# Substitutions in an antibody Fv against an ArsR family regulator

The site on this ArsR family transcriptional regulator from Bacillota posed a problem of mixed chemistry. Its helices and loops set arginines and carboxylates beside leucines and alanines, so the antibody had to cover nonpolar surface without stranding charges. All structures here were computed, and the outcomes reflect predicted interface quality rather than measured affinity.

Target sequence: MDPEERELVRVYRALGDQTRLAMVRLLARREEMGCGELAEALDLTRPTLSYHTRILEESRLIDVRKEGAYRFYRLRRADVGRWAPAVLGTLKGDIES

Starting Fv: VH: QVQLQESGAELMKPGASVKLSCKTSGYDFNFGFMEWLKQRPGHGLEWVGEILLRGGSAKYNEKFKGRATFTADTSSNMAYMQLSSLTTEDSAIYYCARVDLSGLYIMAYWGQGTSVTVSS VL: DIVMTQSPSSLSVSAGEKVTLSCKSSQSLLDEDIKKNYLAWYQQKPGQAPKLLIYGASTRASGVPDRFTGSGSGTDFTLTISSVQAEDLAVYYCQNDYSFPLTFGAGTKLELK

A model of the two together, with the target as the first chain:
């Protein structure tokens, strides 16, 4: 498997989860969100948030900025656009299932 | 089907505050964004701002910063906009509109509008 | 802030005619990474809330007739109505959905002769 196909598989695995899809879409609408803000928006515990954000970070779909004890998450729009542009797509009534 | 029901018309005096409400049904209120818009008679549309319904993260148009405040009550599916220090320039129709997580840039669902009249 | 400029301000046409409405933005609305334009068009009939017609510059919203076509990219956008009908009498707004604050054009009023 070539390196690009390997990366594509990693991205699809990272986005194959309802919570992580919601995280990506929230971060697309908000330039940056703090750990507490993102956890509250999705009704997640801090450990559950950390689990999901680690997967997104390891897949290079988000960046993490640390400021003291606080973490802030930002979407890597170029990487999302390269590998999974449909995730940033629009609400369509006729999306094929 | 998503429906947005806004509160009734308001007649206000300068300097007062008004609180407008928007009730959503037929949709999961807890996820997504609510937009607020102003339309003056004979003028176009002006974005007041938006709120992330769960958690209350808000973005405000600078023109309304400090005067507009958004809140939401997920238990009653209500979103609110409070506008303070009213002037006659605030006389307008105010809309709520819904952007959900899958539609990053579209306002597909609109309330019927609330008329606010500010006069001495 | 991204300024949205619409022209003409009003337009009077006969039923069945083709019309083209212009919208220009002060900055590009094209996301170069995903090749999407964050531009929407709305129709507002008298006494009604705006209704979404077009999003992503060229995608028709559900239930919008084929006679409505959005086109353009970057800073220059058009809404074309291929054969105007009586129910198309409205004000049409374009909207920046690229960055905050979200901004609208002043609108184009479409009238029948």
């Amino acid at each position: 498997m070539d390196p690009e196909e390997r990366e594509l598989v990693r991205v699809y695995r990272a986005l194959g989860d309802q919570t992580r899809l919601a995280m990506v879409r929230l971060l697309a609408r908000r330039e940056e969100m703090g750990c507490g803000e993102l956890a509250e928006a999705l009704d997640l515990t801090r450990p559950t948030l950390s689990y999901h954000t680690r997967i997104l970070e390891e897949s290079r779909l988000i960046d993490v900025r640390k400021e003291g004890a606080y973490r802030f998450y930002r979407l890597r729009r170029a990487d999302v656009g390269r590998w999974a542009p449909a995730v940033l797509g629009t609400l369509k009534g006729d999306i094929e299932s | 089907q998503v429906q947005l029901q806004e509160s009734g018309a308001e007649l206000m005096k300068p300097g007062a505050s008004v609180k407008l409400s928007c009730k959503t049904s037929g949709y999961d209120f807890n996820f997504g964004f609510m937009e607020w818009l102003k339309q003056r008679p004979g003028h176009g549309l002006e974005w007041v701002g938006e709120i992330l319904l769960r958690g209350g993260s808000a973005k405000y148009n600078e023109k309304f910063k400090g005067r507009a405040t958004f809140t939401a009550d997920t238990s009653s599916n209500m979103a609110y906009m409070q506008l303070s220090s009213l002037t006659t320039e605030d006389s307008a129709i105010y809309y709520c509109a819904r952007v959900d997580l899958s539609g990053l840039y579209i306002m597909a669902y609109w309330g019927q509008g609330t008329s606010v009249t500010v006069s001495s | 802030d991204i300024v949205m400029t619409q022209s003409p301000s009003s337009l009077s046409v006969s039923a069945g005619e083709k019309v083209t409405l212009s919208c220009k933005s002060s900055q590009s609305l094209l996301d170069e990474d995903i090749k999407k334009n964050y531009l929407a068009w709305y129709q507002q009939k008298p006494g009604q809330a705006p209704k979404l017609l077009i999003y992503g510059a060229s995608t028709r919203a559900s239930g919008v007739p084929d006679r409505f076509t959005g086109s353009g990219s970057g800073t220059d956008f058009t809404l074309t109505i291929s054969s105007v009908q009586a129910e198309d009498l409205a004000v049409y707004y374009c909207q920046n959905d690229y960055s905050f604050p979200l901004t609208f054009g002043a609108g184009t009023k479409l009238e029948l002769k």

Numbering is sequential along each chain. Binder residues are marked HC (heavy chain) or LC (light chain), and unmarked residues belong to the target. Each variant was built on and compared with the parent sequence, the best design up to that point, and replaced it only if predicted to be better.

## HC Phe33Glu, HC Tyr109Leu and LC Tyr55Trp

HC Phe33 packed against Leu26, Arg29 and Arg30. HC Tyr109 had no stable contact, and LC Tyr55 grazed Leu91 and Lys92. Introducing the three substitutions was predicted to lower binding sharply. No reliable pose emerged. Losing the HC Phe33 ring was a plausible cause, though not an isolated one.

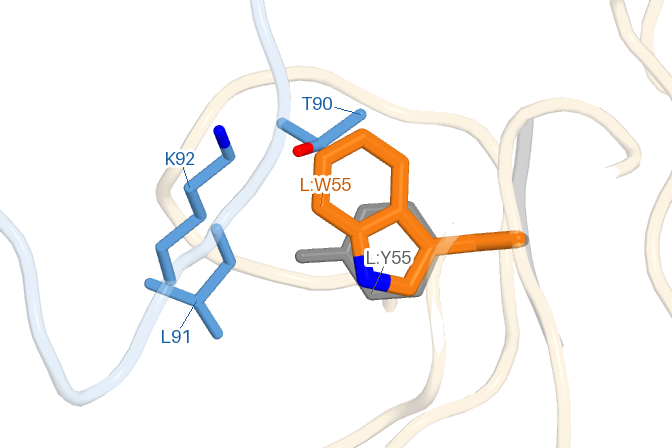
LC Tyr55Trp overlaid on the parent pose near Thr90, Leu91 and Lys92, with the old side chain gray, the new one orange and target residues blue. These views use one predicted model apiece and draw its polar contacts as dashes; the description keeps to bonds found in a majority of the models.

## HC Phe33Tyr

This substitution added only a hydroxyl to the ring lying against Leu26, Arg29 and Arg30. The variant was predicted to bind the target worse. Its placement was uncertain, but the leucine and the arginine stems may have left little room for a polar group.

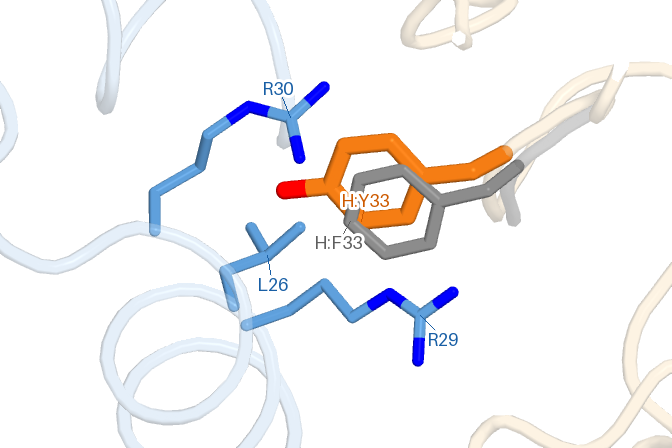
HC Phe33Tyr overlaid on the parent pose beside Leu26, Arg29 and Arg30.

## HC Asp100Ser

HC Asp100, in CDR-H3, made no consistent target contact. Introducing serine left predicted affinity about the same. The serine brushed Asp94 and the pose shifted. HC Tyr105 gained packing on Arg29, while HC Leu104 left Leu88 and the LC Asp97–Arg29 salt bridge broke, perhaps offsetting the gain.

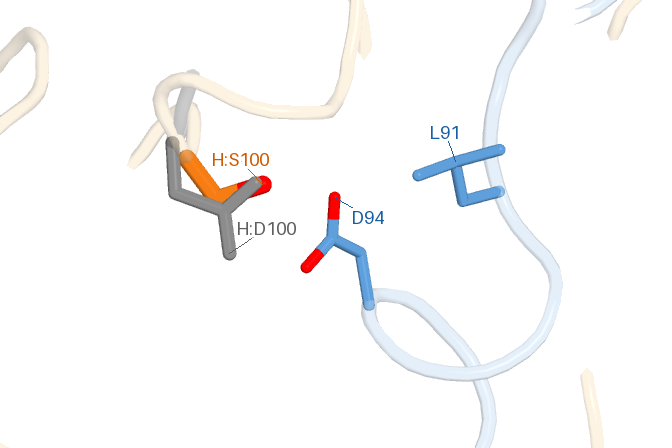
HC Asp100Ser with Leu91 and Asp94.

## LC Ile34Leu

LC Ile34 rested on Gly81 and Leu88. Introducing leucine was predicted to leave binding essentially intact. It kept Leu88 and exchanged Gly81 for Arg77, suggesting that this patch accepted either aliphatic shape. The parent sequence kept isoleucine.

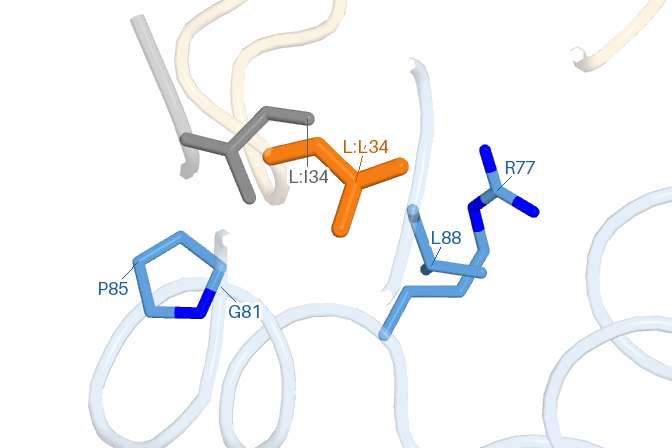
LC Ile34Leu among Arg77, Gly81, Pro85 and Leu88.

## HC Phe33Gln, HC Arg54Tyr and HC Leu104Tyr

HC Phe33 covered Leu26, Arg29 and Arg30. HC Arg54 formed a salt bridge with Asp43, hydrogen-bonded to the Glu40 backbone and packed on Ala41. HC Leu104 lay against Arg25, Ala28 and Leu88. The triple variant was predicted to bind far worse and had no dependable pose. With three contact residues changed, the blame could not be divided.

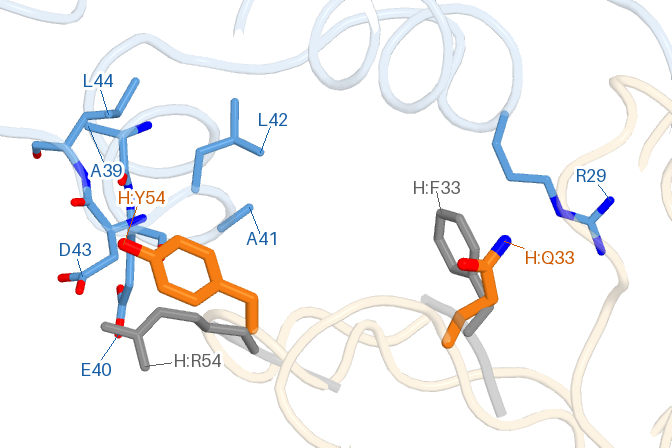
HC Arg54Tyr and HC Phe33Gln overlaid on the parent pose near Arg29, Glu40, Ala41 and Asp43.

## LC Asp33Leu

LC Asp33 packed on Ala78. Introducing leucine into the binder lowered its predicted affinity, and the complex was poorly defined. The old contact did not explain this, although the carboxylate may have complemented nearby Arg77.

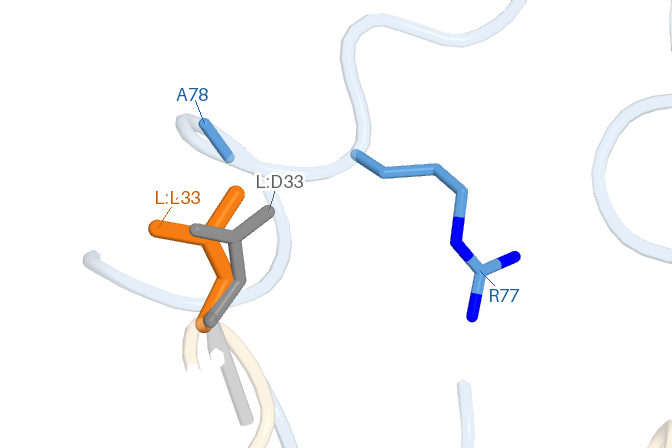
LC Asp33Leu overlaid on the parent pose beside Arg77 and Ala78.

## HC Arg54Leu

HC Arg54, the partner of Asp43 and the Glu40 backbone, was now changed alone. Introducing leucine was predicted to weaken binding greatly. No convincing pose remained. Leucine could supply neither the charge nor the hydrogen bond, which probably mattered more than packing at this acidic edge.

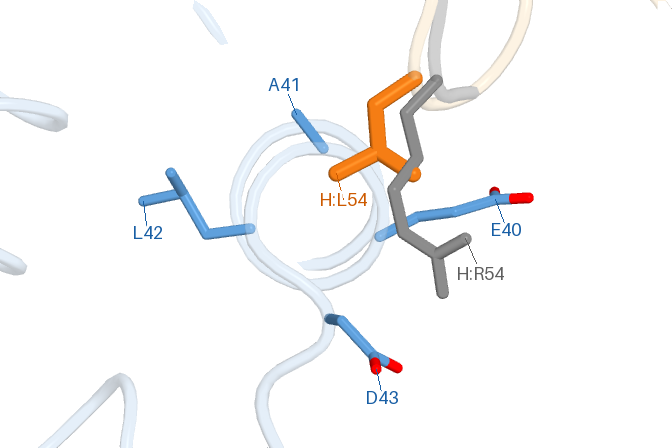
HC Arg54Leu overlaid on the parent pose near Glu40, Ala41, Leu42 and Asp43.

## HC Leu52Tyr, HC Ser57Ile and LC Tyr55Arg

HC Leu52 packed on Leu26 and Ala41, HC Ser57 hydrogen-bonded to Arg30 and Glu37, and LC Tyr55 skimmed Leu91 and Lys92. The variant was predicted to bind much worse and could not be placed reliably. Crowding from the two enlarged CDR-H2 residues was one possible reason.

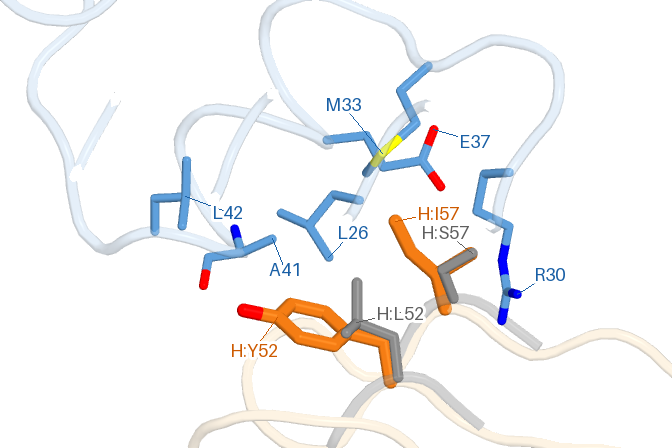
HC Leu52Tyr and HC Ser57Ile overlaid on the parent pose near Leu26, Arg30, Glu37 and Ala41.

## LC Ile34Arg

LC Ile34 supplied nonpolar contact with Gly81 and Leu88. Introducing arginine cut predicted affinity steeply and left the pose unresolved. Since leucine had been tolerated, a long, charged side chain probably did not suit this hydrophobic patch.

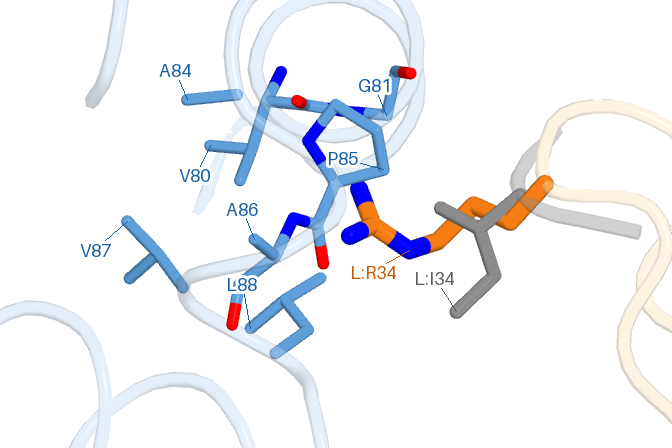
LC Ile34Arg overlaid on the parent pose near Val80, Gly81, Pro85 and Leu88.

## HC Ser57Phe

HC Ser57 linked Arg30 and Glu37 through hydrogen bonds. Introducing phenylalanine was predicted to lower binding severely, with no trustworthy pose. Like the earlier isoleucine, it added bulk and removed the hydroxyl, probably a poor fit beside two charged residues.

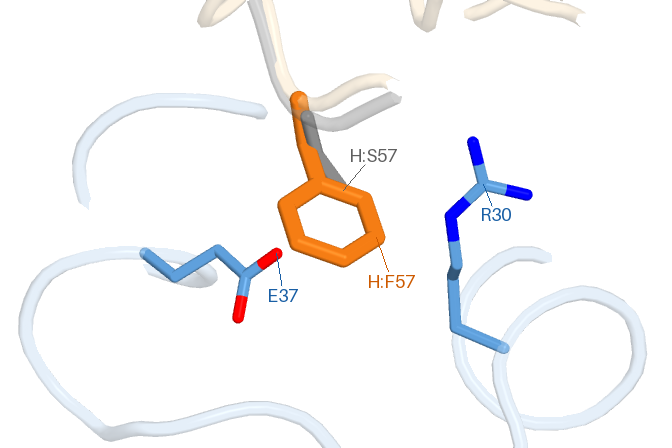
HC Ser57Phe overlaid on the parent pose beside Arg30 and Glu37.

## HC Gly103Gln

HC Gly103 lightly touched Thr90 and Leu91. The glutamine variant was predicted to bind better and became the parent sequence. The contacts did not show why: glutamine only grazed Thr90, and both the HC Leu104–Leu88 contact and the LC Asp97–Arg29 salt bridge disappeared. Replacing glycine may have restrained CDR-H3.

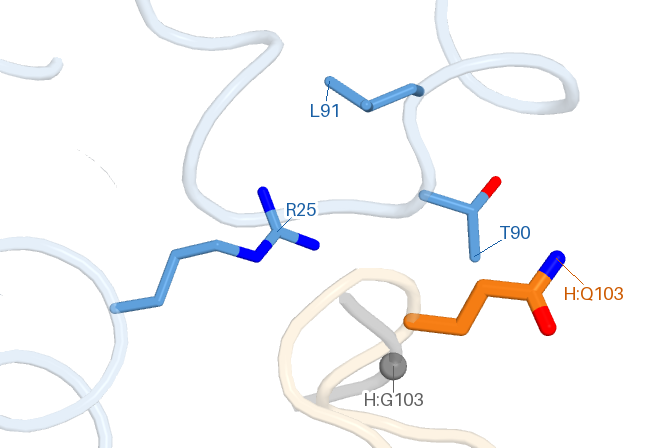
HC Gly103Gln with Arg25, Thr90 and Leu91.

## HC Arg54Phe, LC Lys36Thr and LC Phe100Leu

In the new parent, HC Arg54 packed on Ala41 and Asp43, LC Lys36 brushed Asp94, and LC Phe100 lay against Arg29. Introducing these substitutions greatly lowered predicted affinity. The pose was indeterminate. The result echoed the earlier losses of HC Arg54, though the LC changes may have contributed.

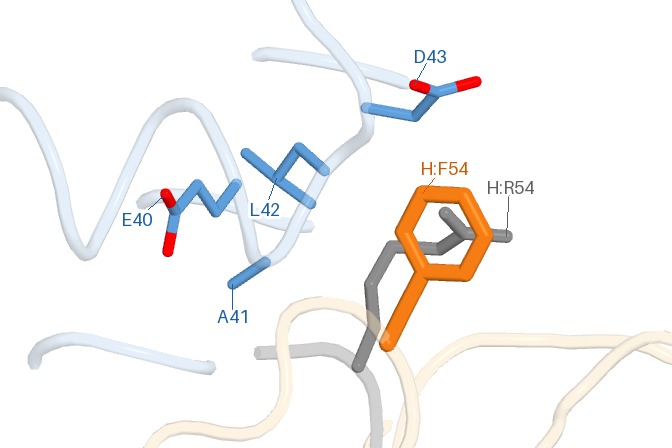
HC Arg54Phe with Glu40, Ala41, Leu42 and Asp43.

## HC Lys59Tyr

HC Lys59 packed against Arg30. Introducing tyrosine was predicted to lower binding. The ring also packed on Arg30, and the LC Asp97–Arg29 bridge and HC Leu104–Leu88 contact returned. However, HC Leu52 lost Leu26 and HC Tyr105 lost Leu88, so the ring may have disturbed more valuable packing.

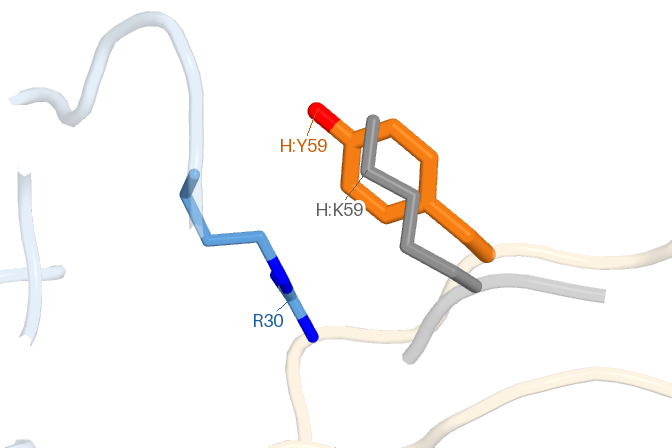
HC Lys59Tyr beside Arg30.

## LC Phe100Tyr

LC Phe100, in CDR-L3, packed on Arg29. The tyrosine variant was predicted to bind better and became the parent sequence. Tyrosine packed on Arg30 and hydrogen-bonded to it, probably the benefit of adding a hydroxyl while keeping the ring. LC Asp97 also regained Arg29 and LC Ile34 reached Val80, while HC Tyr105 left Leu88.

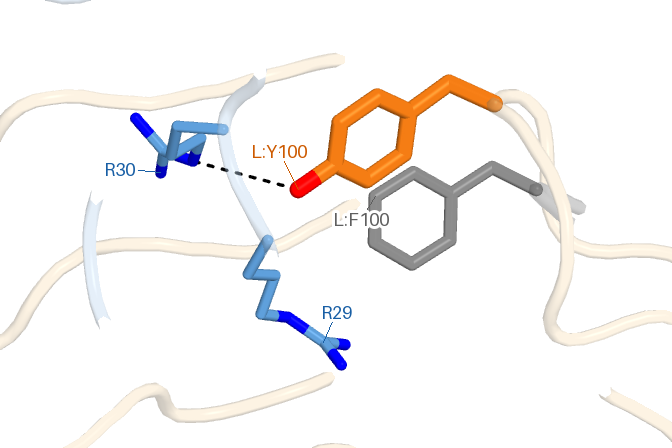
LC Phe100Tyr with Arg29 and Arg30.

## HC Leu52Gln

HC Leu52 spanned Leu26 and Ala41. Introducing glutamine markedly reduced predicted affinity, and no credible pose was found. Together with the earlier tyrosine variant, this suggested a need for a moderately sized, wholly nonpolar side chain.

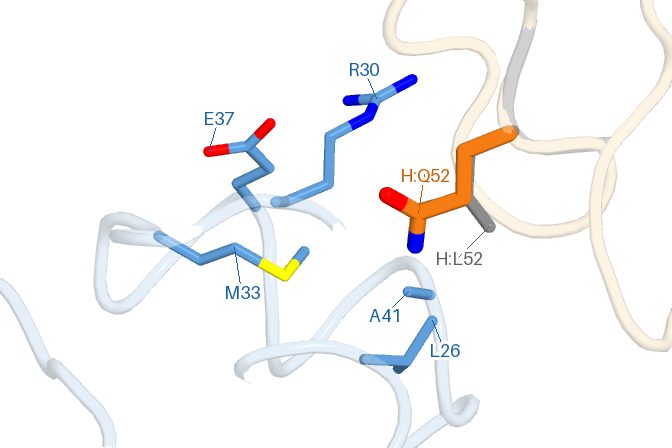
HC Leu52Gln overlaid on the parent pose near Leu26, Arg30, Glu37 and Ala41.

## HC Gly55Ala, HC Ser102Phe and LC Lys36Ser

HC Gly55 grazed Glu40, HC Ser102 lightly touched Arg25 and Thr90 through Lys92, and LC Lys36 had no lasting contact. Introducing all three was predicted to raise binding, and they entered the parent sequence. HC Ala55 packed on Ala41 and HC Phe102 on Gln18, while LC Ser36 stayed uninvolved. HC Phe31 gained packing on Asp43 and HC Arg54 regained its Glu40 backbone hydrogen bond, though HC Ser57 lost packing on Glu37. The added packing probably helped, but no substitution could be credited alone.

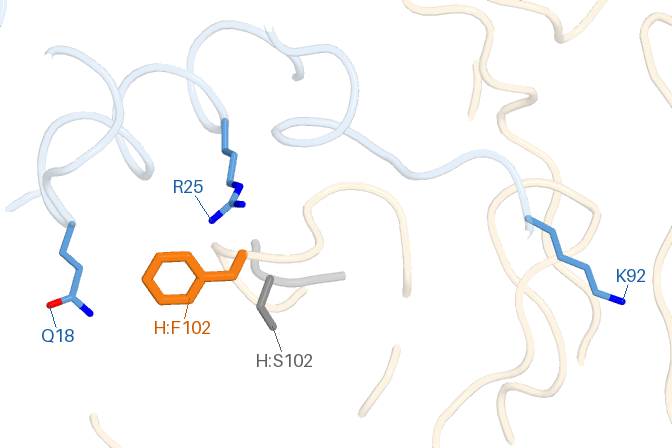
HC Ser102Phe with Gln18, Arg25 and Lys92.

## HC Ala58Pro, HC Leu104Val and LC Tyr100Asp

HC Ala58 brushed Arg30, HC Leu104 by now only grazed Arg25, and LC Tyr100 packed on and hydrogen-bonded to Arg30. The variant was predicted to bind worse. Proline still brushed Arg30, valine skimmed Thr90, and aspartate found no stable partner. The pose shifted, breaking the LC Asp97–Arg29 bridge and bringing HC Lys59 close to the like charge of Arg30. Aspartate may have been too short to replace tyrosine, although its effect was not isolated.

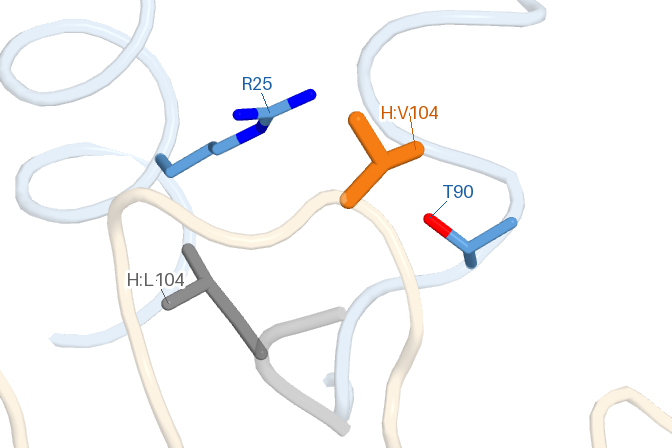
HC Leu104Val near Arg25 and Thr90, with the parent overlaid on the variant's pose.

## The final design and what the target favored

The best design carried HC Gly55Ala, HC Ser102Phe, HC Gly103Gln, LC Lys36Ser and LC Phe100Tyr. It was predicted to bind far better than the starting Fv, with moderate confidence in the modelled interface.

Final Fv: VH: QVQLQESGAELMKPGASVKLSCKTSGYDFNFGFMEWLKQRPGHGLEWVGEILLRAGSAKYNEKFKGRATFTADTSSNMAYMQLSSLTTEDSAIYYCARVDLFQLYIMAYWGQGTSVTVSS VL: DIVMTQSPSSLSVSAGEKVTLSCKSSQSLLDEDIKSNYLAWYQQKPGQAPKLLIYGASTRASGVPDRFTGSGSGTDFTLTISSVQAEDLAVYYCQNDYSYPLTFGAGTKLELK

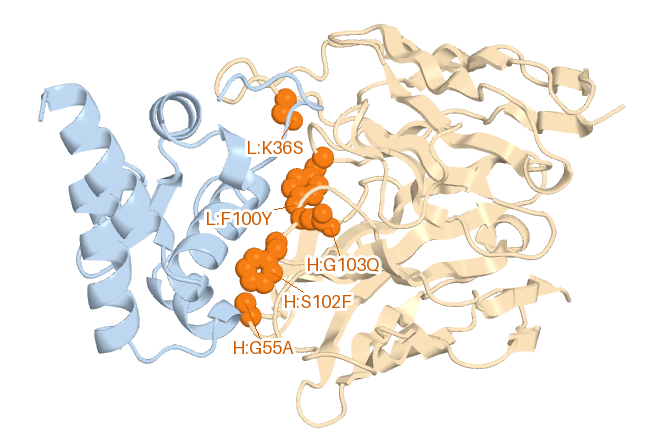
The final complex, with the target pale blue, the binder pale orange and side chains that differ from the start as orange spheres.

The modelled interface centered on Arg29 and Arg30. HC Glu50 paired with both, HC Glu35 and LC Asp97 with Arg29, and LC Asp31 with the more distant Arg77. Around the arginine pair, the predictions favored phenylalanine at HC 33, tyrosine at LC 100, lysine over tyrosine at HC 59, and a small hydroxyl-bearing residue at HC 57. They also favored arginine at HC 54 facing Asp43, leucine at HC 52 over Leu26 and Ala41, an aliphatic residue at LC 34 against Leu88, and aspartate over leucine at LC 33.

Gains came from HC Gln103, LC Tyr100 and the group containing HC Ala55 and HC Phe102, all at positions with light contact or an opportunity for another hydrogen bond. The predictions argued against adding polarity at HC 33 or HC 52, charge at LC 34 or bulk at HC 57, and against trading the HC 54 arginine for a hydrophobic side chain.